Sequence variants of a minibinder against a helix-turn-helix protein

The target is a helix-turn-helix protein from Bacillota, possibly one domain of a longer chain. Its sequence is: MYPRVDKIETGKRIRSLMKVRGLKPTDIQDKLSLCCVQTVYKWMRGESIPSIDILYSLCALLRVNMDSLLVGNKEQIVLENMNRGL

The starting design is a minibinder of 72 residues: SPPLTPAEERLRLRNKAQIIALLREAAAEAPKGAPYILYDVDFNPYLDGFTEEDFEEIARVREEEVARRAAQ

Here is the predicted structure of the unmutated complex.
């Protein structure tokens, strides 16, 4: 099984990091030059994830690496592979 | 998701305490008028095992520091 991003949990992580940084959705829109703020709300609700180039900028804005921003099942898959002796 | 081991829980709590301490230090030294107090804190090594409640606690500390500075 190959790792997958959890859009809902990633959206929660984005919201949490924004709260810690004191950033509102309009601040994200402004800093990232997004056409509409609804794009940020879609991320926060888990309806979409940012494109790769926006993810790069968002990680810089929130001062986290991409592995900390994206939530998924990567660690579970690594443990399962180790248990299989691969 | 399995519950954290006791060692992982201790690490989570230590990392949270360290982030909070760094935020308070940054707030104490931040220039007046900083737009949202850009705490110079890299969260990357300290986020393992954090829950939404951990982030909310850190955000509350940030809000407390913002309010304290505004009252001075």
């Amino acid at each position: 099984m190959y790792p997958r991003v959890d859009k809902i949990e990633t959206g929660k992580r984005i919201r949490s990091l924004m709260k810690v940084r004191g950033l509102k959705p309009t601040d994200i829109q402004d800093k990232l030059s997004l056409c509409c703020v609804q794009t940020v709300y879609k991320w926060m609700r888990g309806e979409s994830i940012p494109s790769i180039d926006i993810l790069y900028s968002l990680c810089a804005l929130l001062r986290v690496n991409m592995d900390s921003l994206l939530v998924g099942n990567k660690e579970q898959i690594v443990l399962e592979n180790m248990n299989r002796g691969l | 998701s399995p519950p954290l081991t006791p060692a992982e829980e201790r690490l989570r709590l230590r990392n949270k305490a360290q982030i909070i301490a760094l935020l308070r230090e940054a707030a104490a030294e931040a220039p007046k008028g900083a737009p949202y107090i850009l705490y110079d804190v890299d969260f990357n090594p300290y986020l393992d095992g954090f829950t939404e409640e951990d982030f909310e606690e850190i955000a509350r500390v940030r809000e407390e520091e913002v309010a304290r500075r505004a009252a001075q």

The site on the target centres on a helix where the basic Lys12, Arg13, Lys19 and Arg21 surround Ser16, Leu17 and Val20. It extends to Gly22, the loop from Arg63 to Asn65, and Ser68. The binder meets it with a long loop and its second helix. All structures and mutation effects here come from computational prediction, with nothing measured. Each mutant is compared with the parent sequence, meaning the best design so far.

The first mutation, R62E, replaces an arginine in the binder's second helix that lies against target Arg21 and Gly22. Predicted binding is sharply reduced, and the mutant has no reliable pose. An acid might seem suited to this basic site, but charge apparently cannot replace the arginine's packing.

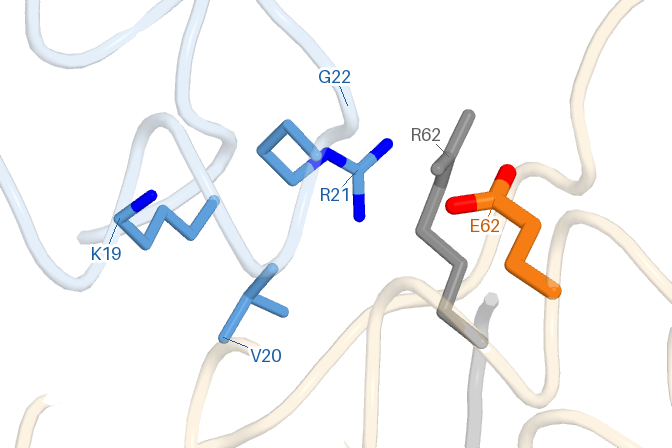
R62E near target Lys19 to Gly22, with the old side chain gray, the new one orange and target residues blue. These views use one predicted model apiece and draw its polar contacts as dashes; some don't hold up in repeat predictions, and the text doesn't count them.

R62I puts a branched hydrophobic residue at the same contact. This also ranks far lower, with no dependable placement. Both results suggest that the position needs arginine's reach or its flat guanidinium group.

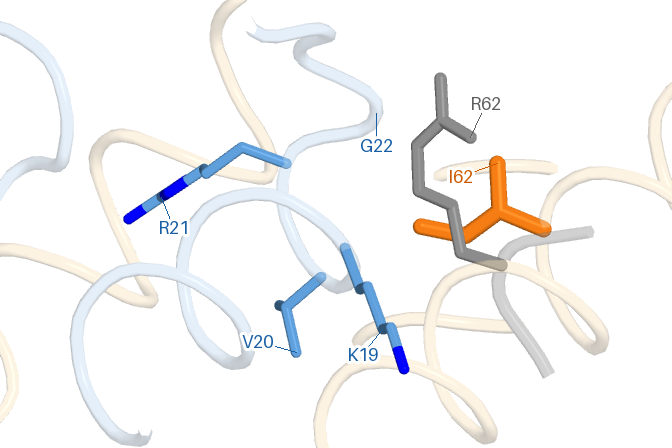
R62I laid onto the parent pose, beside target Lys19 to Gly22.

In the binder's loop, L47Y changes a leucine that rests on target Val64 and Ser68. The modelled interaction gets weaker. The pose is uncertain, so it is only a guess that the ring is too bulky.

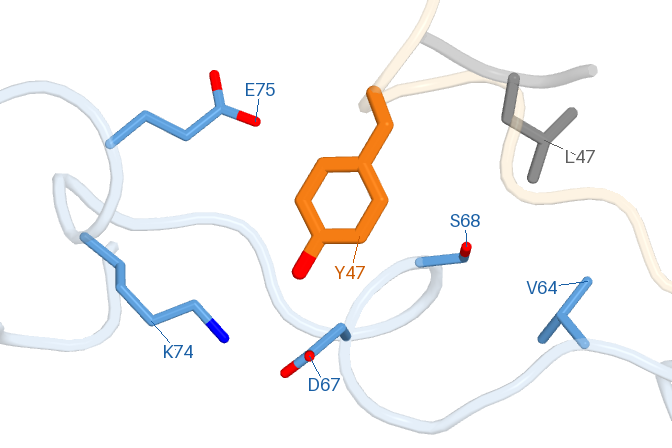
L47Y overlaid on the parent pose, near target Val64 and Ser68.

A59L enlarges a second-helix alanine that sits against target Lys19. The mutant ranks far lower and cannot be placed with confidence. Alanine probably allows a close approach of the helices that leucine obstructs.

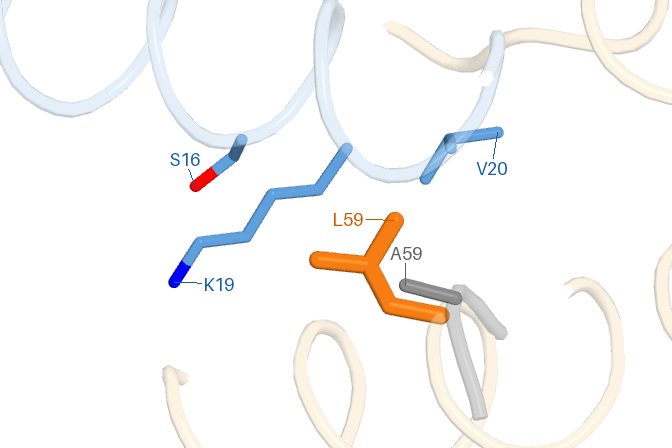
A59L laid onto the parent pose, with target Ser16, Lys19 and Val20.

F43Y adds a hydroxyl to a loop phenylalanine touching target Val20 and Arg21. Predicted binding falls steeply, and no convincing pose emerges. The hydroxyl may crowd the interface or be buried without a partner.

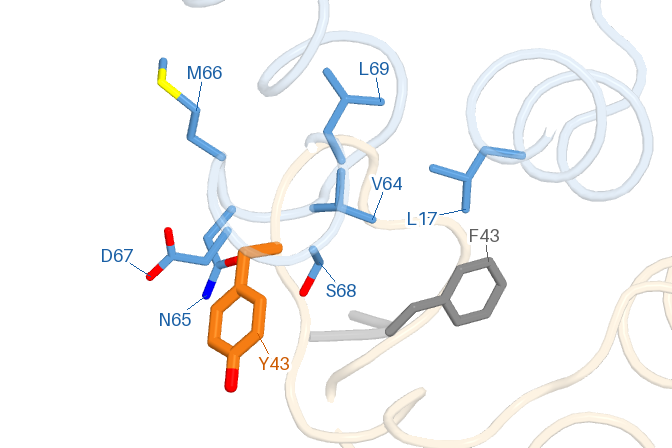
F43Y overlaid on the parent pose, near target Leu17 and Val64 to Leu69.

The next mutant combines L38N and F50L in the loop. Binder Leu38 has no consistent target contact, and Phe50 only grazes target Arg13. The modelled interaction gets much stronger, and this becomes the parent sequence. The new Asn38 just brushes target Arg21, while Leu50 makes no lasting contact. These contacts do not explain the gain, and neither mutation can be credited alone.

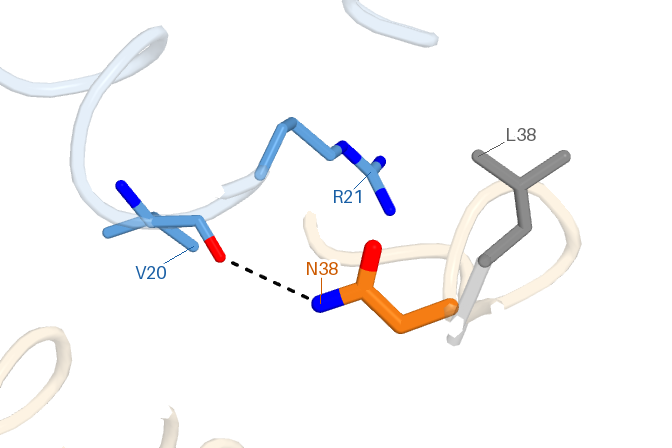
L38N beside target Val20 and Arg21.

E56D shortens a second-helix glutamate that both leans on target Lys19 and forms a salt bridge with it. Predicted binding is improved, and the mutation is kept. Asp56 retains the salt bridge without the packing, perhaps because a shorter side chain can pair with the lysine at less cost in flexibility.

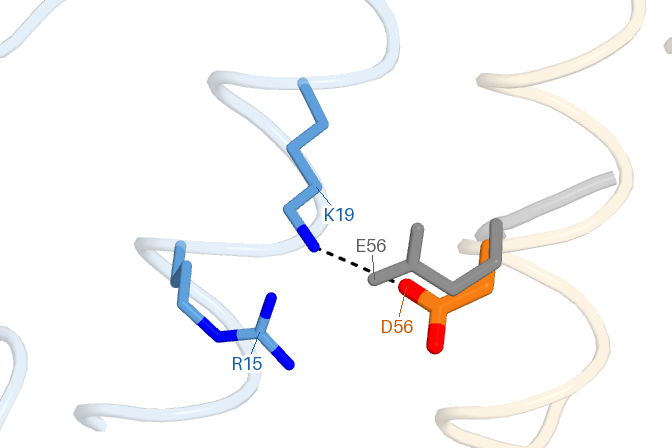
E56D with target Arg15 and Lys19.

V41Y alters a loop valine whose backbone hydrogen-bonds to target Arg21. It ranks lower. Tyr41 hardly reaches that arginine, and binder Asn44 exchanges its hydrogen bond to the backbone of target Arg63 for contact with Asn65. The branched valine may help hold the loop in a shape suited to bonding.

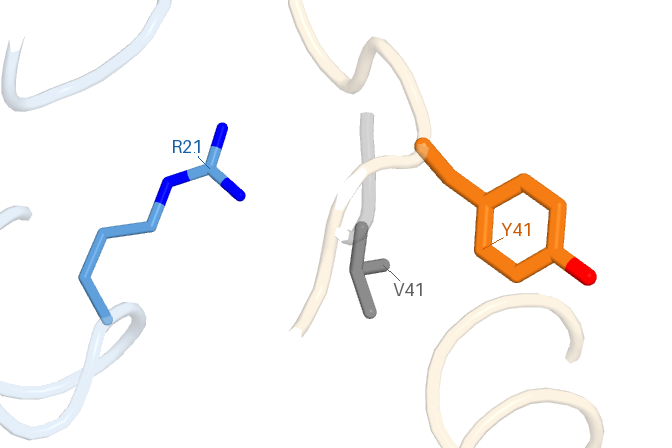
V41Y next to target Arg21.

D40L and F43H come together, replacing a loop aspartate that now only skims target Arg63 and the phenylalanine on target Val20 and Arg21. The modelled interaction is much weaker. Leu40 settles against target Arg21 and binder Arg62 gains a hydrogen bond to the backbone of target Val20, but His43 has no stable contact. Lost hydrophobic packing at position 43 is a plausible cause, though the two effects cannot be separated.

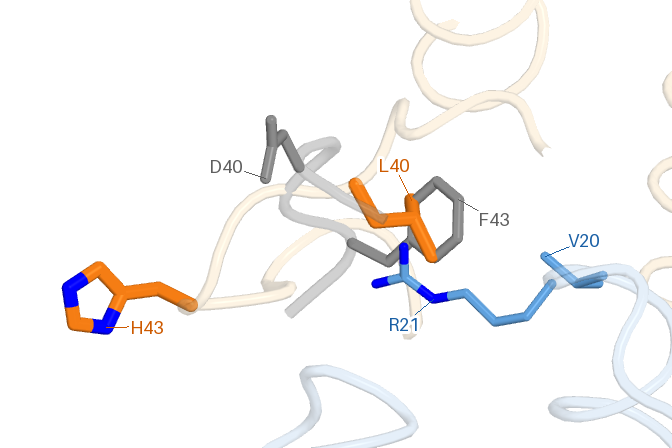
D40L and F43H near target Val20 and Arg21, with the old binder laid onto the new pose.

Another loop pair is Y39H with L47F. In the parent sequence, the Tyr39 backbone hydrogen-bonds to target Arg63, and Leu47 touches target Val64. Predicted binding is reduced. His39 makes only glancing contact with target Arg21, Leu61 and Arg63, while Phe47 reaches Leu17 as well as Val64. The lost bond, the larger ring or both could be responsible.

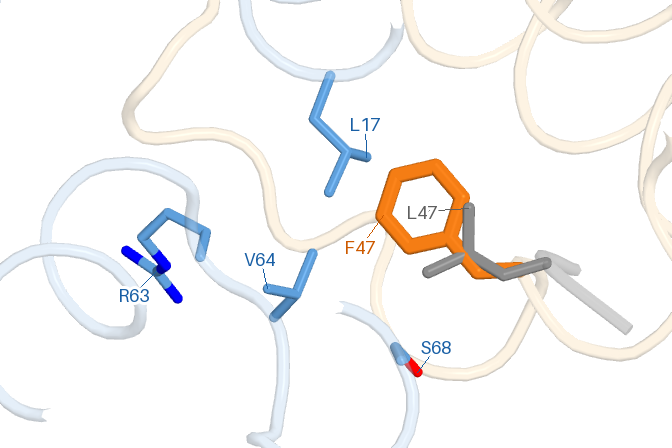
L47F among target Leu17, Arg63, Val64 and Ser68.

N38Y replaces the loop asparagine, which has no persistent target contact in the current parent sequence. The mutant ranks lower. The Tyr38 backbone hydrogen-bonds to target Arg21, but binder Leu47 leaves target Val64. A bulky residue here may shift the loop at a cost that the new bond does not repay.

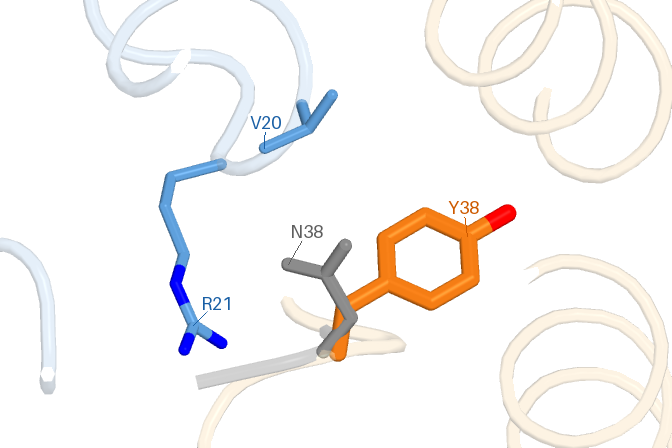
N38Y beside target Val20 and Arg21.

Y39D and E52D together change the tyrosine whose backbone bonds to target Arg63 and a second-helix glutamate lying against target Lys12. Predicted binding is greatly reduced. Yet Asp39 makes backbone hydrogen bonds to target Arg21 and Arg63, plus a salt bridge with the latter, while Asp52 scarcely meets target Ser16. The contacts do not readily account for so large a loss.

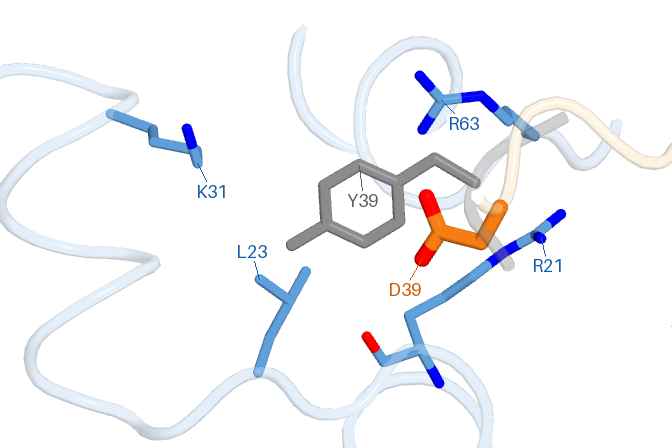
Y39D with target Arg21, Leu23, Lys31 and Arg63.

L47Y now returns in the current parent sequence, where the leucine contacts target Val64. The modelled interaction gets far weaker. Tyr47 touches target Leu17 and Val64, but binder Asn44 loses its bond to the backbone of target Arg63. The ring probably fits only by displacing the neighbouring loop.

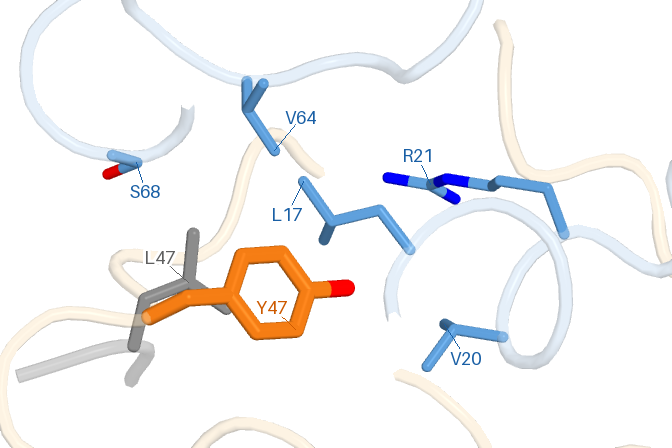
L47Y among target Leu17, Val20, Arg21, Val64 and Ser68.

E52D alone shortens the glutamate resting on target Lys12. It ranks lower. Asp52 forms a salt bridge with target Arg13 but also approaches the like charge of target Glu9. Binder Phe55 and Ala59 gain contacts with target Leu17 and Val20 respectively, while Asp56 loses its salt bridge to target Lys19. That loss and the repulsion seem to outweigh the additions.

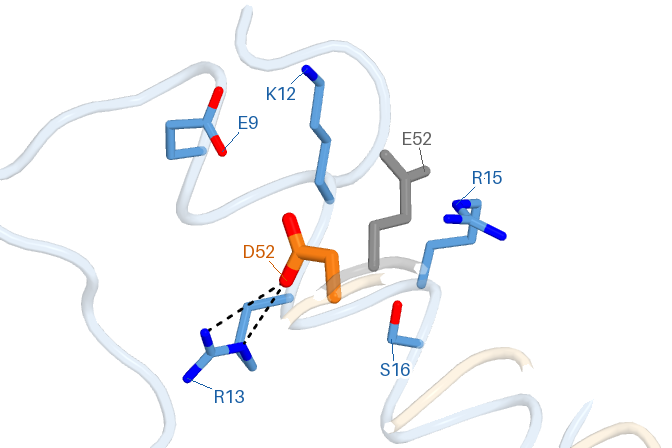
E52D near target Glu9, Lys12, Arg13 and Ser16.

E52W swaps the same glutamate on target Lys12 for a large aromatic residue. Predicted binding drops heavily, leaving no trustworthy pose. Taken with the aspartate result, this suggests that glutamate's length matters, and possibly its charge too.

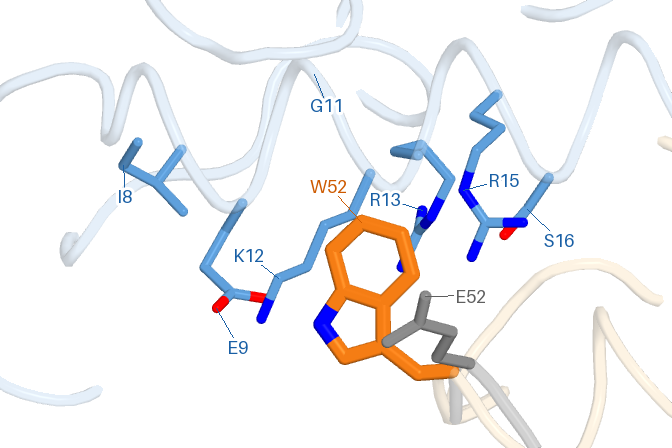
E52W laid onto the parent pose, near target Glu9, Lys12, Arg13 and Ser16.

F43L puts a smaller hydrophobic residue in place of the loop phenylalanine on target Val20 and Arg21. The modelled interaction gets stronger, and the mutation is carried forward. Leu43 keeps only the Arg21 contact. Binder Asn44 now lies against target Asn65 and gives up its bond to the Arg63 backbone, while binder Leu47 leaves target Val64. Leucine may let the loop settle differently while staying nonpolar, unlike tyrosine or histidine.

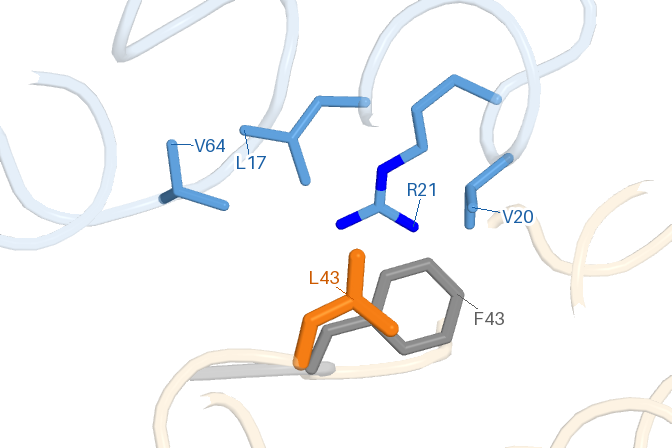
F43L with target Leu17, Val20, Arg21 and Val64.

The best design carries L38N, F43L, F50L and E56D. It ranks far higher than the start and has a confidently predicted interface. Its sequence is: SPPLTPAEERLRLRNKAQIIALLREAAAEAPKGAPYINYDVDLNPYLDGLTEEDFDEIARVREEEVARRAAQ

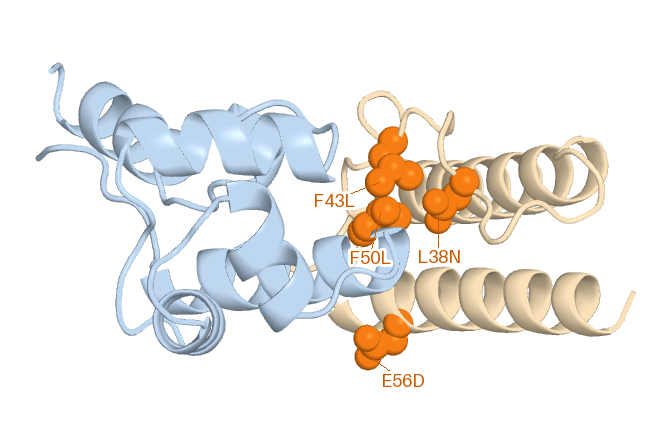
The final complex, with the target pale blue, the binder pale orange and side chains that differ from the start as orange spheres.

For this target, the predictions favor a binder helix fitted closely to the basic helix of the site. That means glutamate at binder position 52 against target Lys12, aspartate at 56 paired with Lys19, a small alanine at 59 beside the same lysine, and arginine at 62 over Arg21 and Gly22. Binder Phe55, on target Arg13 and Ser16, and binder Ile58, on target Val20, add packing, although neither is varied here.

In the loop, the predictions favor modest side chains and a well-placed backbone. Binder Asn38 and Val41 hydrogen-bond through their backbones to target Arg21, and Asn38 also bonds to the backbone of target Val20. Binder Leu43 supplies nonpolar contact with target Arg21, while binder Asn44 rests on target Val64 and Asn65 and bonds to the latter's backbone. The changes to avoid are tyrosine at binder positions 38, 41, 43 or 47, added bulk at 59, a shorter or much larger residue at 52, and loss of the arginine at 62. An extra contact or salt bridge is a poor guide by itself, since several mutants gain one and still rank lower.